Changing a nanobody against the copper chaperone CopZ

The target is the bacterial copper chaperone CopZ: MTKTYNITGMKCQGCVNTVTEKLSAVKGVDKVQVDLENKQVTIEGKPWKWSLKRALKGTKFELGDEI

The starting binder is a 126-residue nanobody: QVQLVESGGGLVQPGGSLRLSCAASGSIFSMNIIGWYRQAPGKQRELVAHISSGGRTAYADSVKGRFTISRDNAKNTVYLQMNSLKPEDTAVYYCNELPYYLARITADDVPEYASWGQGTQVTVSS

Here is the predicted structure of the unmutated complex.
């Protein structure tokens, strides 16, 4: 299962690295691809959306709507 | 753009060990994920291991338990420690950025790139 989400707060490569690291640790995630230019992240696997949102808690990044 | 240079290859006997180095011209931390790839004669290039900026690793099943990827941010270097080498591991080994995180690696998880380095030859032969 592949889903793409908008993501806010990403402005630099360091942001991409942090988002990648946080989301890759979520159970059920098989692939994380971050698109800095379009402010989007694509997730493959079967993670719960609330788990993805929780992984970003405490950061300036926020997972938005599915595209 | 950070440039990556492979080294540490050589000729070893089956069961031997080698450590490959992937040296970066800039800060390796600024790159997200670094992968080691290999290409045997007549075969397609394949991803064998990767390591994220935070140190998360994954390995192809064919090398799991035998290869260890690590990084040294102070030296801007990623290493591939290869133990229990087999003739099937004979290939040119390349390092490059991986544009996405993979929890599990299959042989065909090789993204397109504009360029590859020269690589480092590993030959496992009696």
């Amino acid at each position: 299962m592949t889903k793409t989400y908008n993501i806010t707060g990403m402005k630099c490569q360091g942001c991409v690295n942090t988002v990648t690291e946080k989301l890759s640790a979520v159970k059920g995630v098989d692939k994380v691809q971050v698109d800095l230019e379009n402010k989007q992240v694509t997730i493959e696997g079967k993670p719960w959306k609330w788990s993805l949102k929780r992984a970003l808690k405490g950061t300036k990044f926020e997972l938005g709507d599915e595209i | 753009q950070v440039q990556l240079v492979e080294s540490g290859g050589g000729l070893v006997q089956p069961g031997g060990s080698l450590r490959l180095s992937c040296a970066a011209s800039g800060s390796i931390f600024s790159m997200n994920i670094i992968g080691w790839y290999r290409q045997a004669p007549g075969k397609q290039r394949e991803l064998v291991a990767h390591i994220s900026s935070g140190g998360r690793t994954a390995y192809a099943d064919s090398v799991k338990g035998r290869f260890t990827i690590s990084r040294d941010n102070a030296k801007n270097t990623v290493y591939l420690q290869m133990n229990s080498l087999k003739p099937e591991d004979t290939a040119v080994y390349y390092c490059n950025e991986l544009p996405y995180y993979l929890a599990r690696i299959t042989a065909d998880d090789v993204p397109e790139y504009a360029s590859w380095g020269q690589g480092t030859q590993v030959t496992v032969s009696s």

The site spans a helical face of CopZ (N17, T20, E21, S24, A25), a loop (V29) and a strand (D30 to Q33). At the start, the nanobody's CDR1 and CDR2 loops meet the helix, while CDR3 pairs its backbone with the strand. Numbering runs sequentially along each chain and follows no antibody scheme. All structures here are predicted, and every outcome is computed from their interfaces rather than measured.

1. What happens with L to Y at position 102 and A to V at position 103, both in CDR3? The design ranks far lower than the start. Originally, L102 rests against CopZ K31 and A103 shares a backbone hydrogen bond with CopZ D30. The variant cannot be placed reliably, so its contacts offer no explanation.

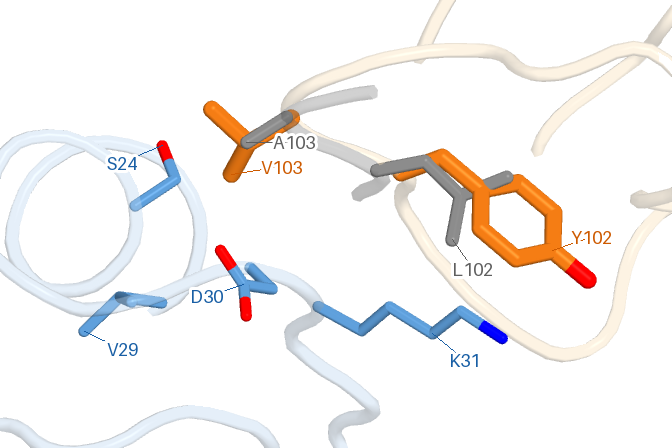
L to Y at 102 and A to V at 103 near CopZ D30 and K31, with old side chains gray, new ones orange and target residues blue. Each close-up shows one of several predicted models, with close polar atoms joined by dashes; the text follows the consensus of the predictions, so the two can differ.

2. How does P to T at position 99, in CDR3, fare? It ranks lower. Either residue only grazes CopZ Q33, while binder N32 stops packing against CopZ T20. Proline restricts the backbone, so it may help set the loop's shape.

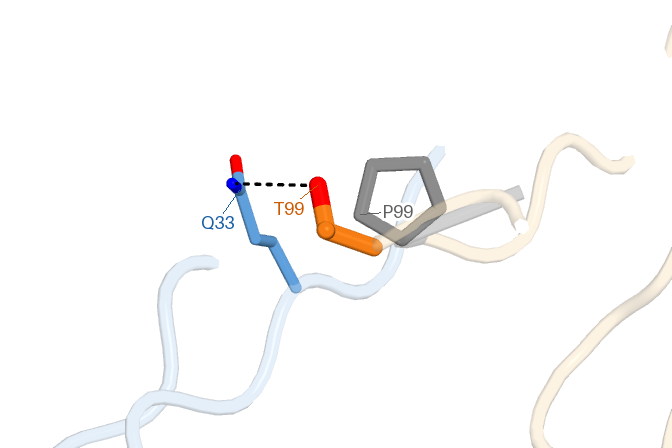
P to T at 99, beside CopZ Q33.

3. What about F to T at position 29 in CDR1, with Y to H at position 100 in CDR3? The ranking falls. Binder residue 29 keeps its backbone hydrogen bond to CopZ N17, and H100 lies against CopZ K31 and Q33 as tyrosine does. These contacts leave the drop unexplained.

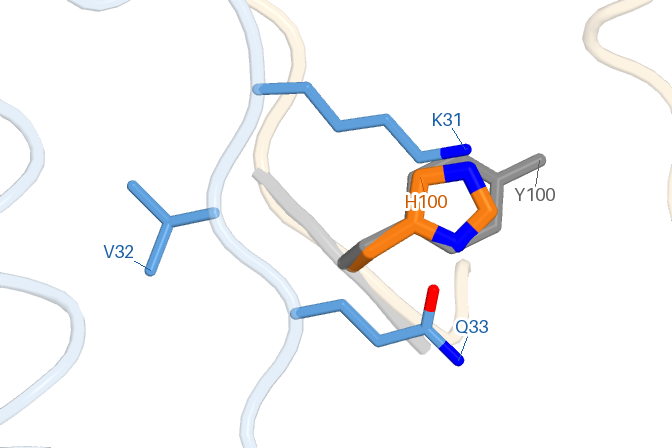
Y to H at 100, with CopZ K31, V32 and Q33.

4. What does Y to W at position 101, in CDR3, do? It ranks higher, giving the best design so far. Like tyrosine, W101 touches CopZ S24 and V32 and pairs its backbone with that of V32. With the partners unchanged, the larger ring may simply fill the space between helix and strand better.

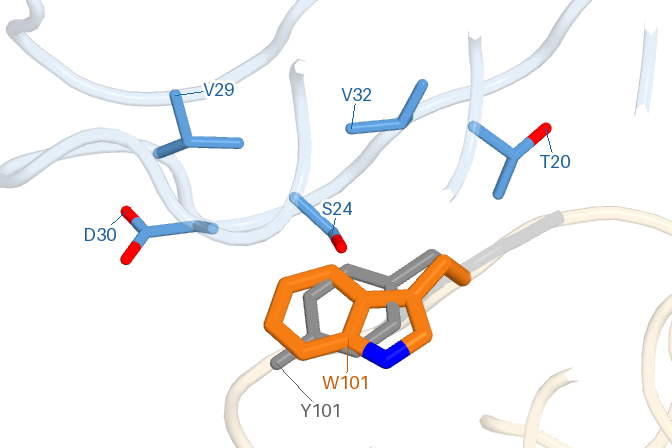
Y to W at 101, among CopZ T20, S24, V29, D30 and V32.

5. Where do G to W at position 54 in CDR2 and L to T at position 102 take the design? It ranks higher, and both changes carry forward with W101. Glycine's backbone hydrogen bond to CopZ E21 gives way to a broad ring lying against T20 and E21, while T102 keeps leucine's contact with CopZ K31. Binder W101 now also reaches CopZ V29, D30 and K31. This added packing may outweigh the helix contacts lost by binder N32, S52 and S53, though neither change is tested alone.

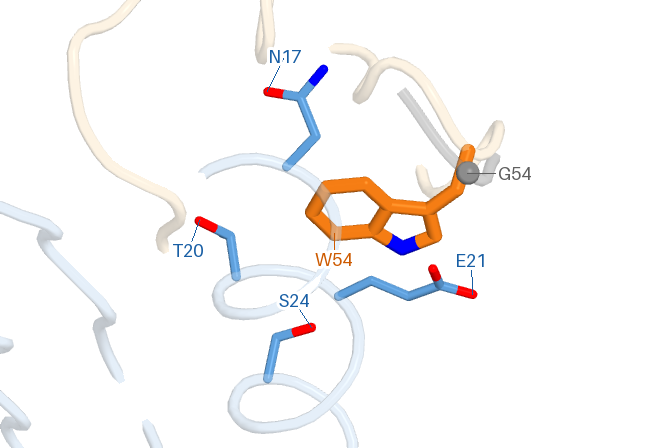
G to W at 54, facing CopZ N17, T20, E21 and S24.

6. How does P to T at position 99 fare in this new setting? It ranks below the best design so far. Contact with CopZ Q33 stays marginal, but binder N32 loses its hydrogen bond to CopZ T20, and W101 leaves CopZ V29 and K31. This suggests an indirect effect on how CDR3 sits.

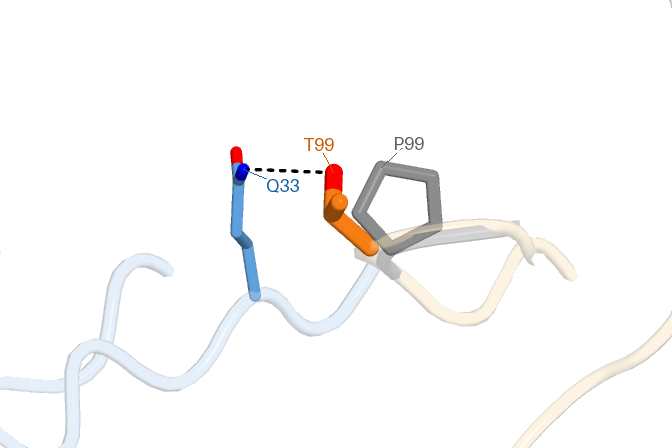
P to T at 99, next to CopZ Q33.

7. What follows from S to V at position 53 and W to H at position 54, both in CDR2? The variant ranks much lower. V53 packs against CopZ N17, which serine only brushes, and binder R56 gains helix contacts. However, H54 keeps CopZ E21 without T20, and W101 loses CopZ V29 and K31. The gains apparently cannot replace the tryptophan packing.

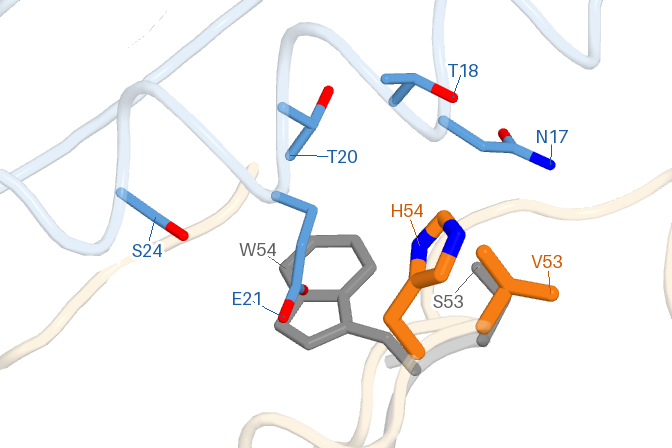
S to V at 53 and W to H at 54, with CopZ N17, T18, T20, E21 and S24.

8. And W to S at position 54 alone? A far lower ranking results. S54 touches and hydrogen bonds to CopZ E21 but misses T20. Binder M31 and S52 gain contacts, while N32 loses its hold on the helix and W101 loses CopZ V29. This isolates position 54 and suggests that broad coverage of the helix matters more than added hydrogen bonds.

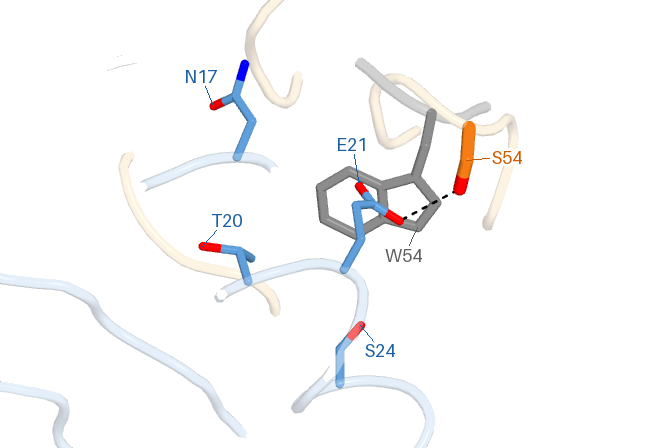
W to S at 54, beside CopZ N17, T20, E21 and S24.

9. What comes of S to P at position 30 in CDR1, with S to G at position 53? Together they rank far lower. The serines only skim CopZ Q13 and N17, respectively, and their replacements make no lasting contact. Binder N32 also loses CopZ N17 and T20, and W101 loses CopZ V29. Stiffening one loop while loosening another may disturb the fit.

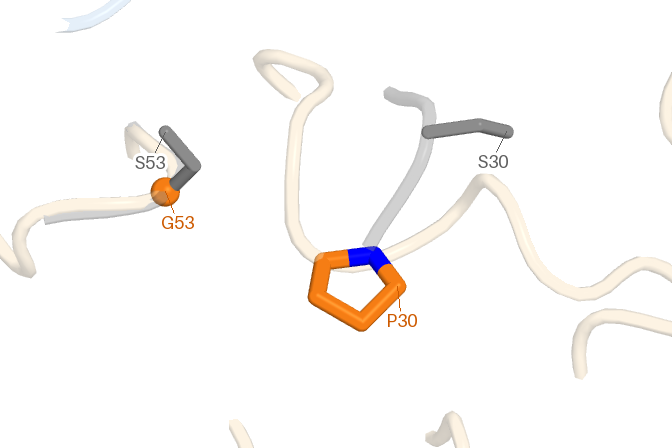
S to P at 30 and S to G at 53, with the old binder overlaid on the new pose and no target residue near enough to draw.

10. How do S to R at position 53 and Y to P at position 100 turn out? The ranking drops steeply. Beforehand, S53 brushes CopZ N17 and Y100 covers CopZ K31 and Q33; afterward, no dependable arrangement is predicted. Arginine could crowd the helix, or proline could distort CDR3 while removing its aromatic contact.

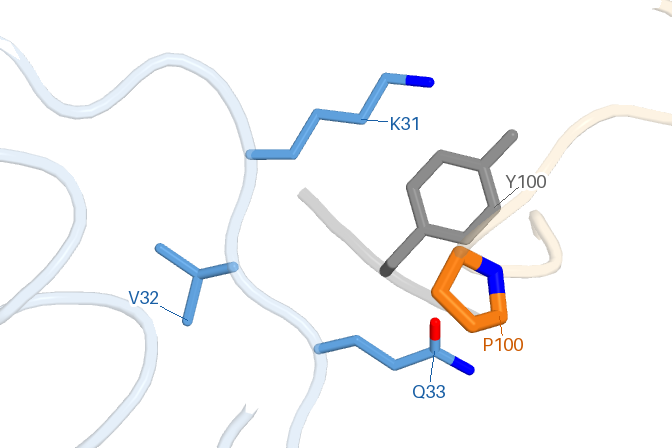
Y to P at 100 near CopZ K31, V32 and Q33, with the variant overlaid on the earlier pose.

11. What of W to G at position 54, with Y to Q at position 100? This pair ranks lower. Q100 retains contact with CopZ K31 and Q33, and G54 recovers its backbone hydrogen bond to CopZ E21. The helix contacts lost in round 5 return, while W101 gives up CopZ V29, D30 and K31. Since T102 remains, the wider reach of W101 may depend on W54.

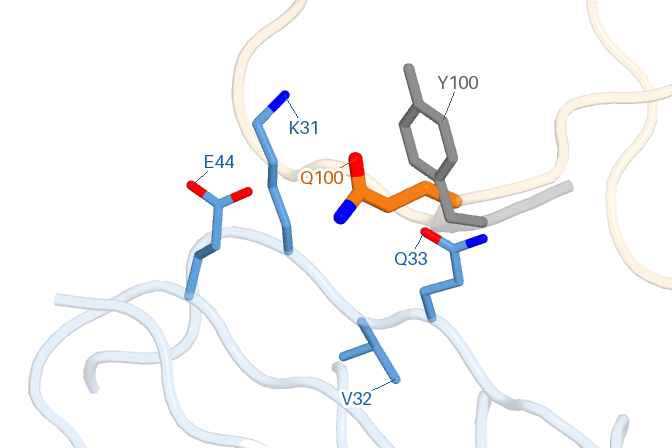
Y to Q at 100, with CopZ K31, V32, Q33 and E44.

12. What happens when W to L at position 54 accompanies P to T at position 99? The design ranks far lower. L54 meets CopZ E21 but not T20, and residue 99 still hardly reaches CopZ Q33. Other helix contacts rearrange, and W101 loses CopZ V29. Leucine may be too small to replace the ring, though T99 carries its own cost in earlier rounds.

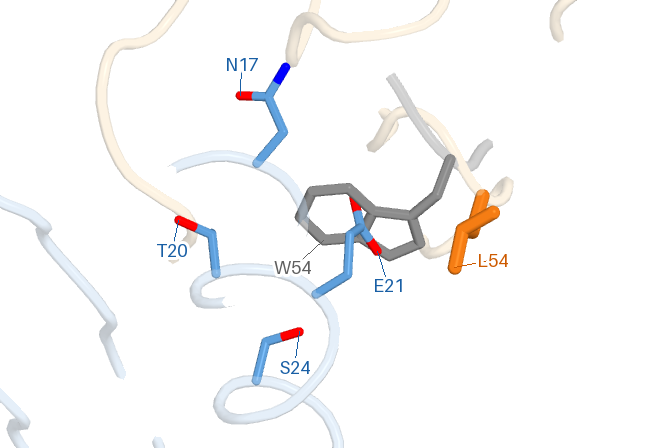
W to L at 54, facing CopZ N17, T20, E21 and S24.

13. How does Y to S at position 100 fare? It ranks much lower. Y100 lies across CopZ K31 and Q33, whereas the serine variant has no reliable placement. Serine is probably too short to cover those long side chains, which histidine and glutamine still reach.

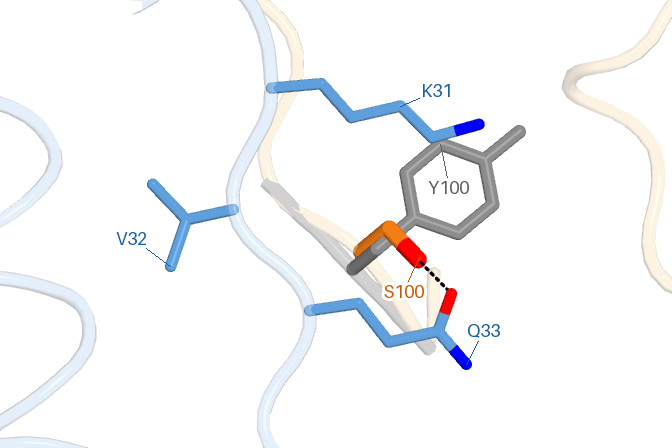
Y to S at 100, near CopZ K31, V32 and Q33.

14. What about N to G at position 32 in CDR1, with A to K at position 103? The pair ranks higher and joins the best design so far. N32 packs against CopZ N17 and hydrogen bonds to T20, whereas G32 merely grazes N17. K103 preserves alanine's packing and backbone bond with CopZ D30. Its positive charge may suit that acidic neighbor, but no salt bridge appears, and either change could be responsible.

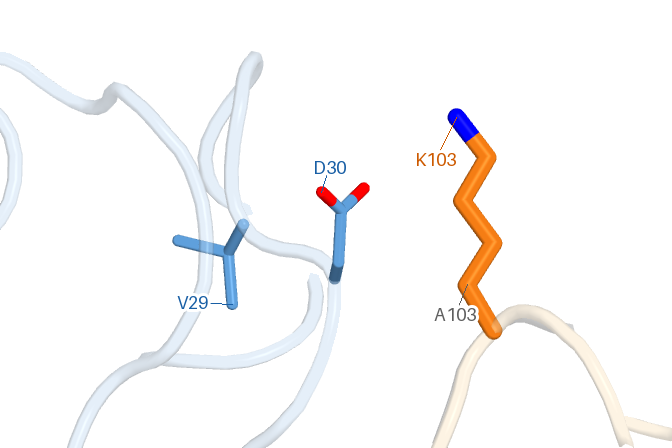
A to K at 103, beside CopZ V29 and D30.

15. Where do P to T at position 99 and Y to G at position 113, both in CDR3, lead? They lead to a lower ranking. T99 turns a faint touch on CopZ Q33 into a hydrogen bond, but W101 loses CopZ V29. Neither residue at 113 steadily contacts the target, so the cost may lie in loop shape.

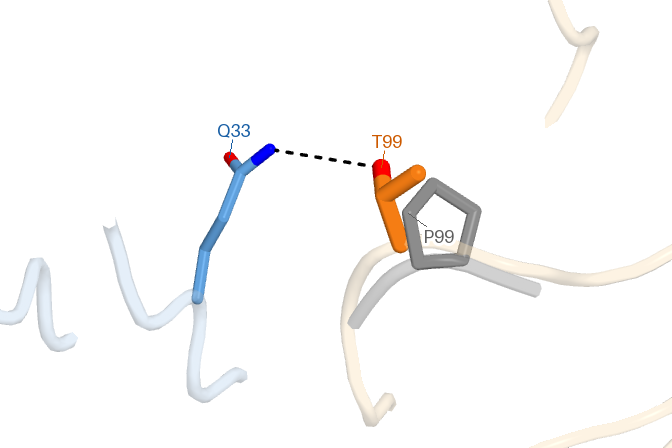
P to T at 99, with CopZ Q33.

16. What does R to P at position 56 in CDR2 do alongside P to T at position 99? The ranking is about level, and neither change is kept. Proline gives up arginine's hydrogen bonds to CopZ S24, so these seem dispensable here. Residue 99 still just brushes CopZ Q33, and the contacts do not explain why its earlier cost fails to show.

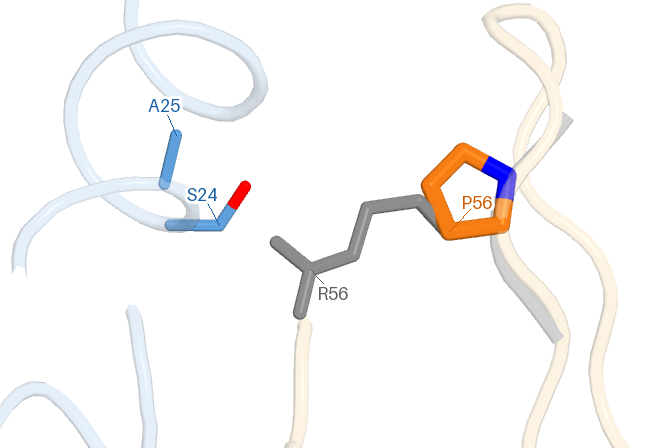
R to P at 56, near CopZ S24 and A25.

17. How do W to H at position 54 and T to D at position 102 turn out? They rank far below the best design so far. There, W54 spans CopZ N17, T20 and E21, but H54 reaches only E21. Binder R56 gains a salt bridge to CopZ E21, while W101 loses CopZ V29 and D30. D102 still packs against CopZ K31 without forming a salt bridge. Reduced aromatic packing is again a plausible cause.

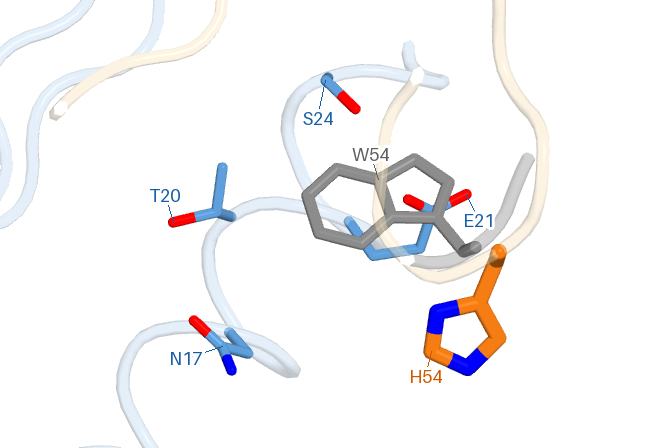
W to H at 54, with CopZ N17, T20, E21 and S24.

18. What follows from R to P at position 56 with T to P at position 102? The ranking falls sharply. P56 forfeits the hydrogen bonds to CopZ S24, and although P102 still touches CopZ K31, W101 loses CopZ V29. Because round 16 tolerates P56, P102 is the likelier cause, perhaps straining the backbone that pairs with the target strand.

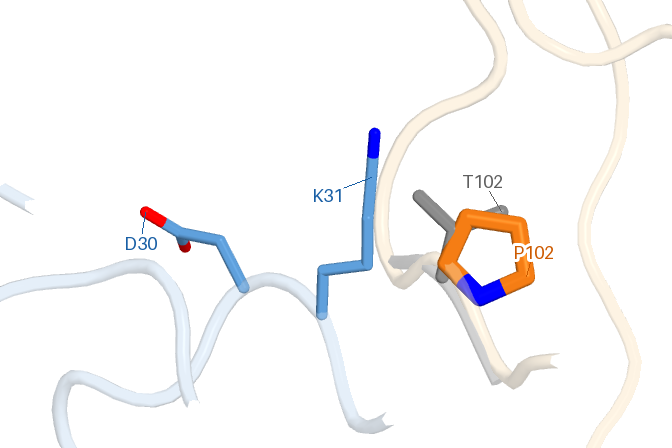
T to P at 102, beside CopZ D30 and K31.

The best design overall comes from round 14 and carries G32, W54, W101, T102 and K103. It ranks far higher than the start, with a confidently predicted interface: QVQLVESGGGLVQPGGSLRLSCAASGSIFSMGIIGWYRQAPGKQRELVAHISSWGRTAYADSVKGRFTISRDNAKNTVYLQMNSLKPEDTAVYYCNELPYWTKRITADDVPEYASWGQGTQVTVSS

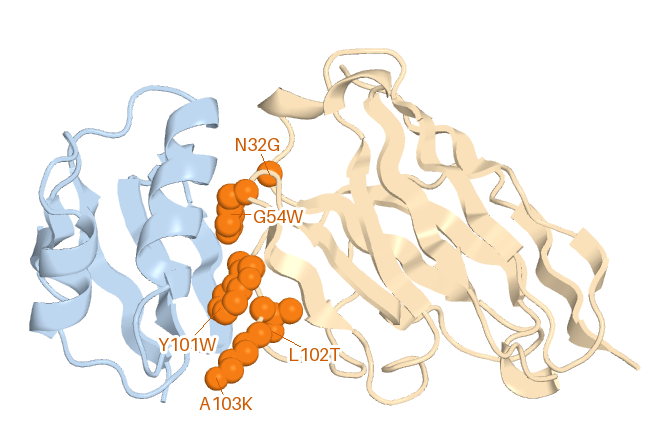
The final complex, with CopZ pale blue, the nanobody pale orange and side chains that differ from the start as orange spheres.

What does CopZ want from a binder? The predictions favor large aromatic side chains: W54 across the target's N17, T20 and E21, W101 between its S24 and the stretch from V29 to V32, and Y100 over its K31 and Q33. They also favor a CDR3 whose backbone pairs with CopZ V32 and D30 through positions 101 and 103. T102, K103 and G32 suit this arrangement, though each arrives with another change. Around this core, binder S30 and R56 hydrogen bond to CopZ N17 and S24, respectively, and binder D109 forms a salt bridge with CopZ K31.

For stronger predicted binding, avoid smaller side chains at 54 or 100, be wary of proline at 100 or 102, and generally keep the proline at 99. In these models, extra polar contacts do not make up for lost tryptophan packing.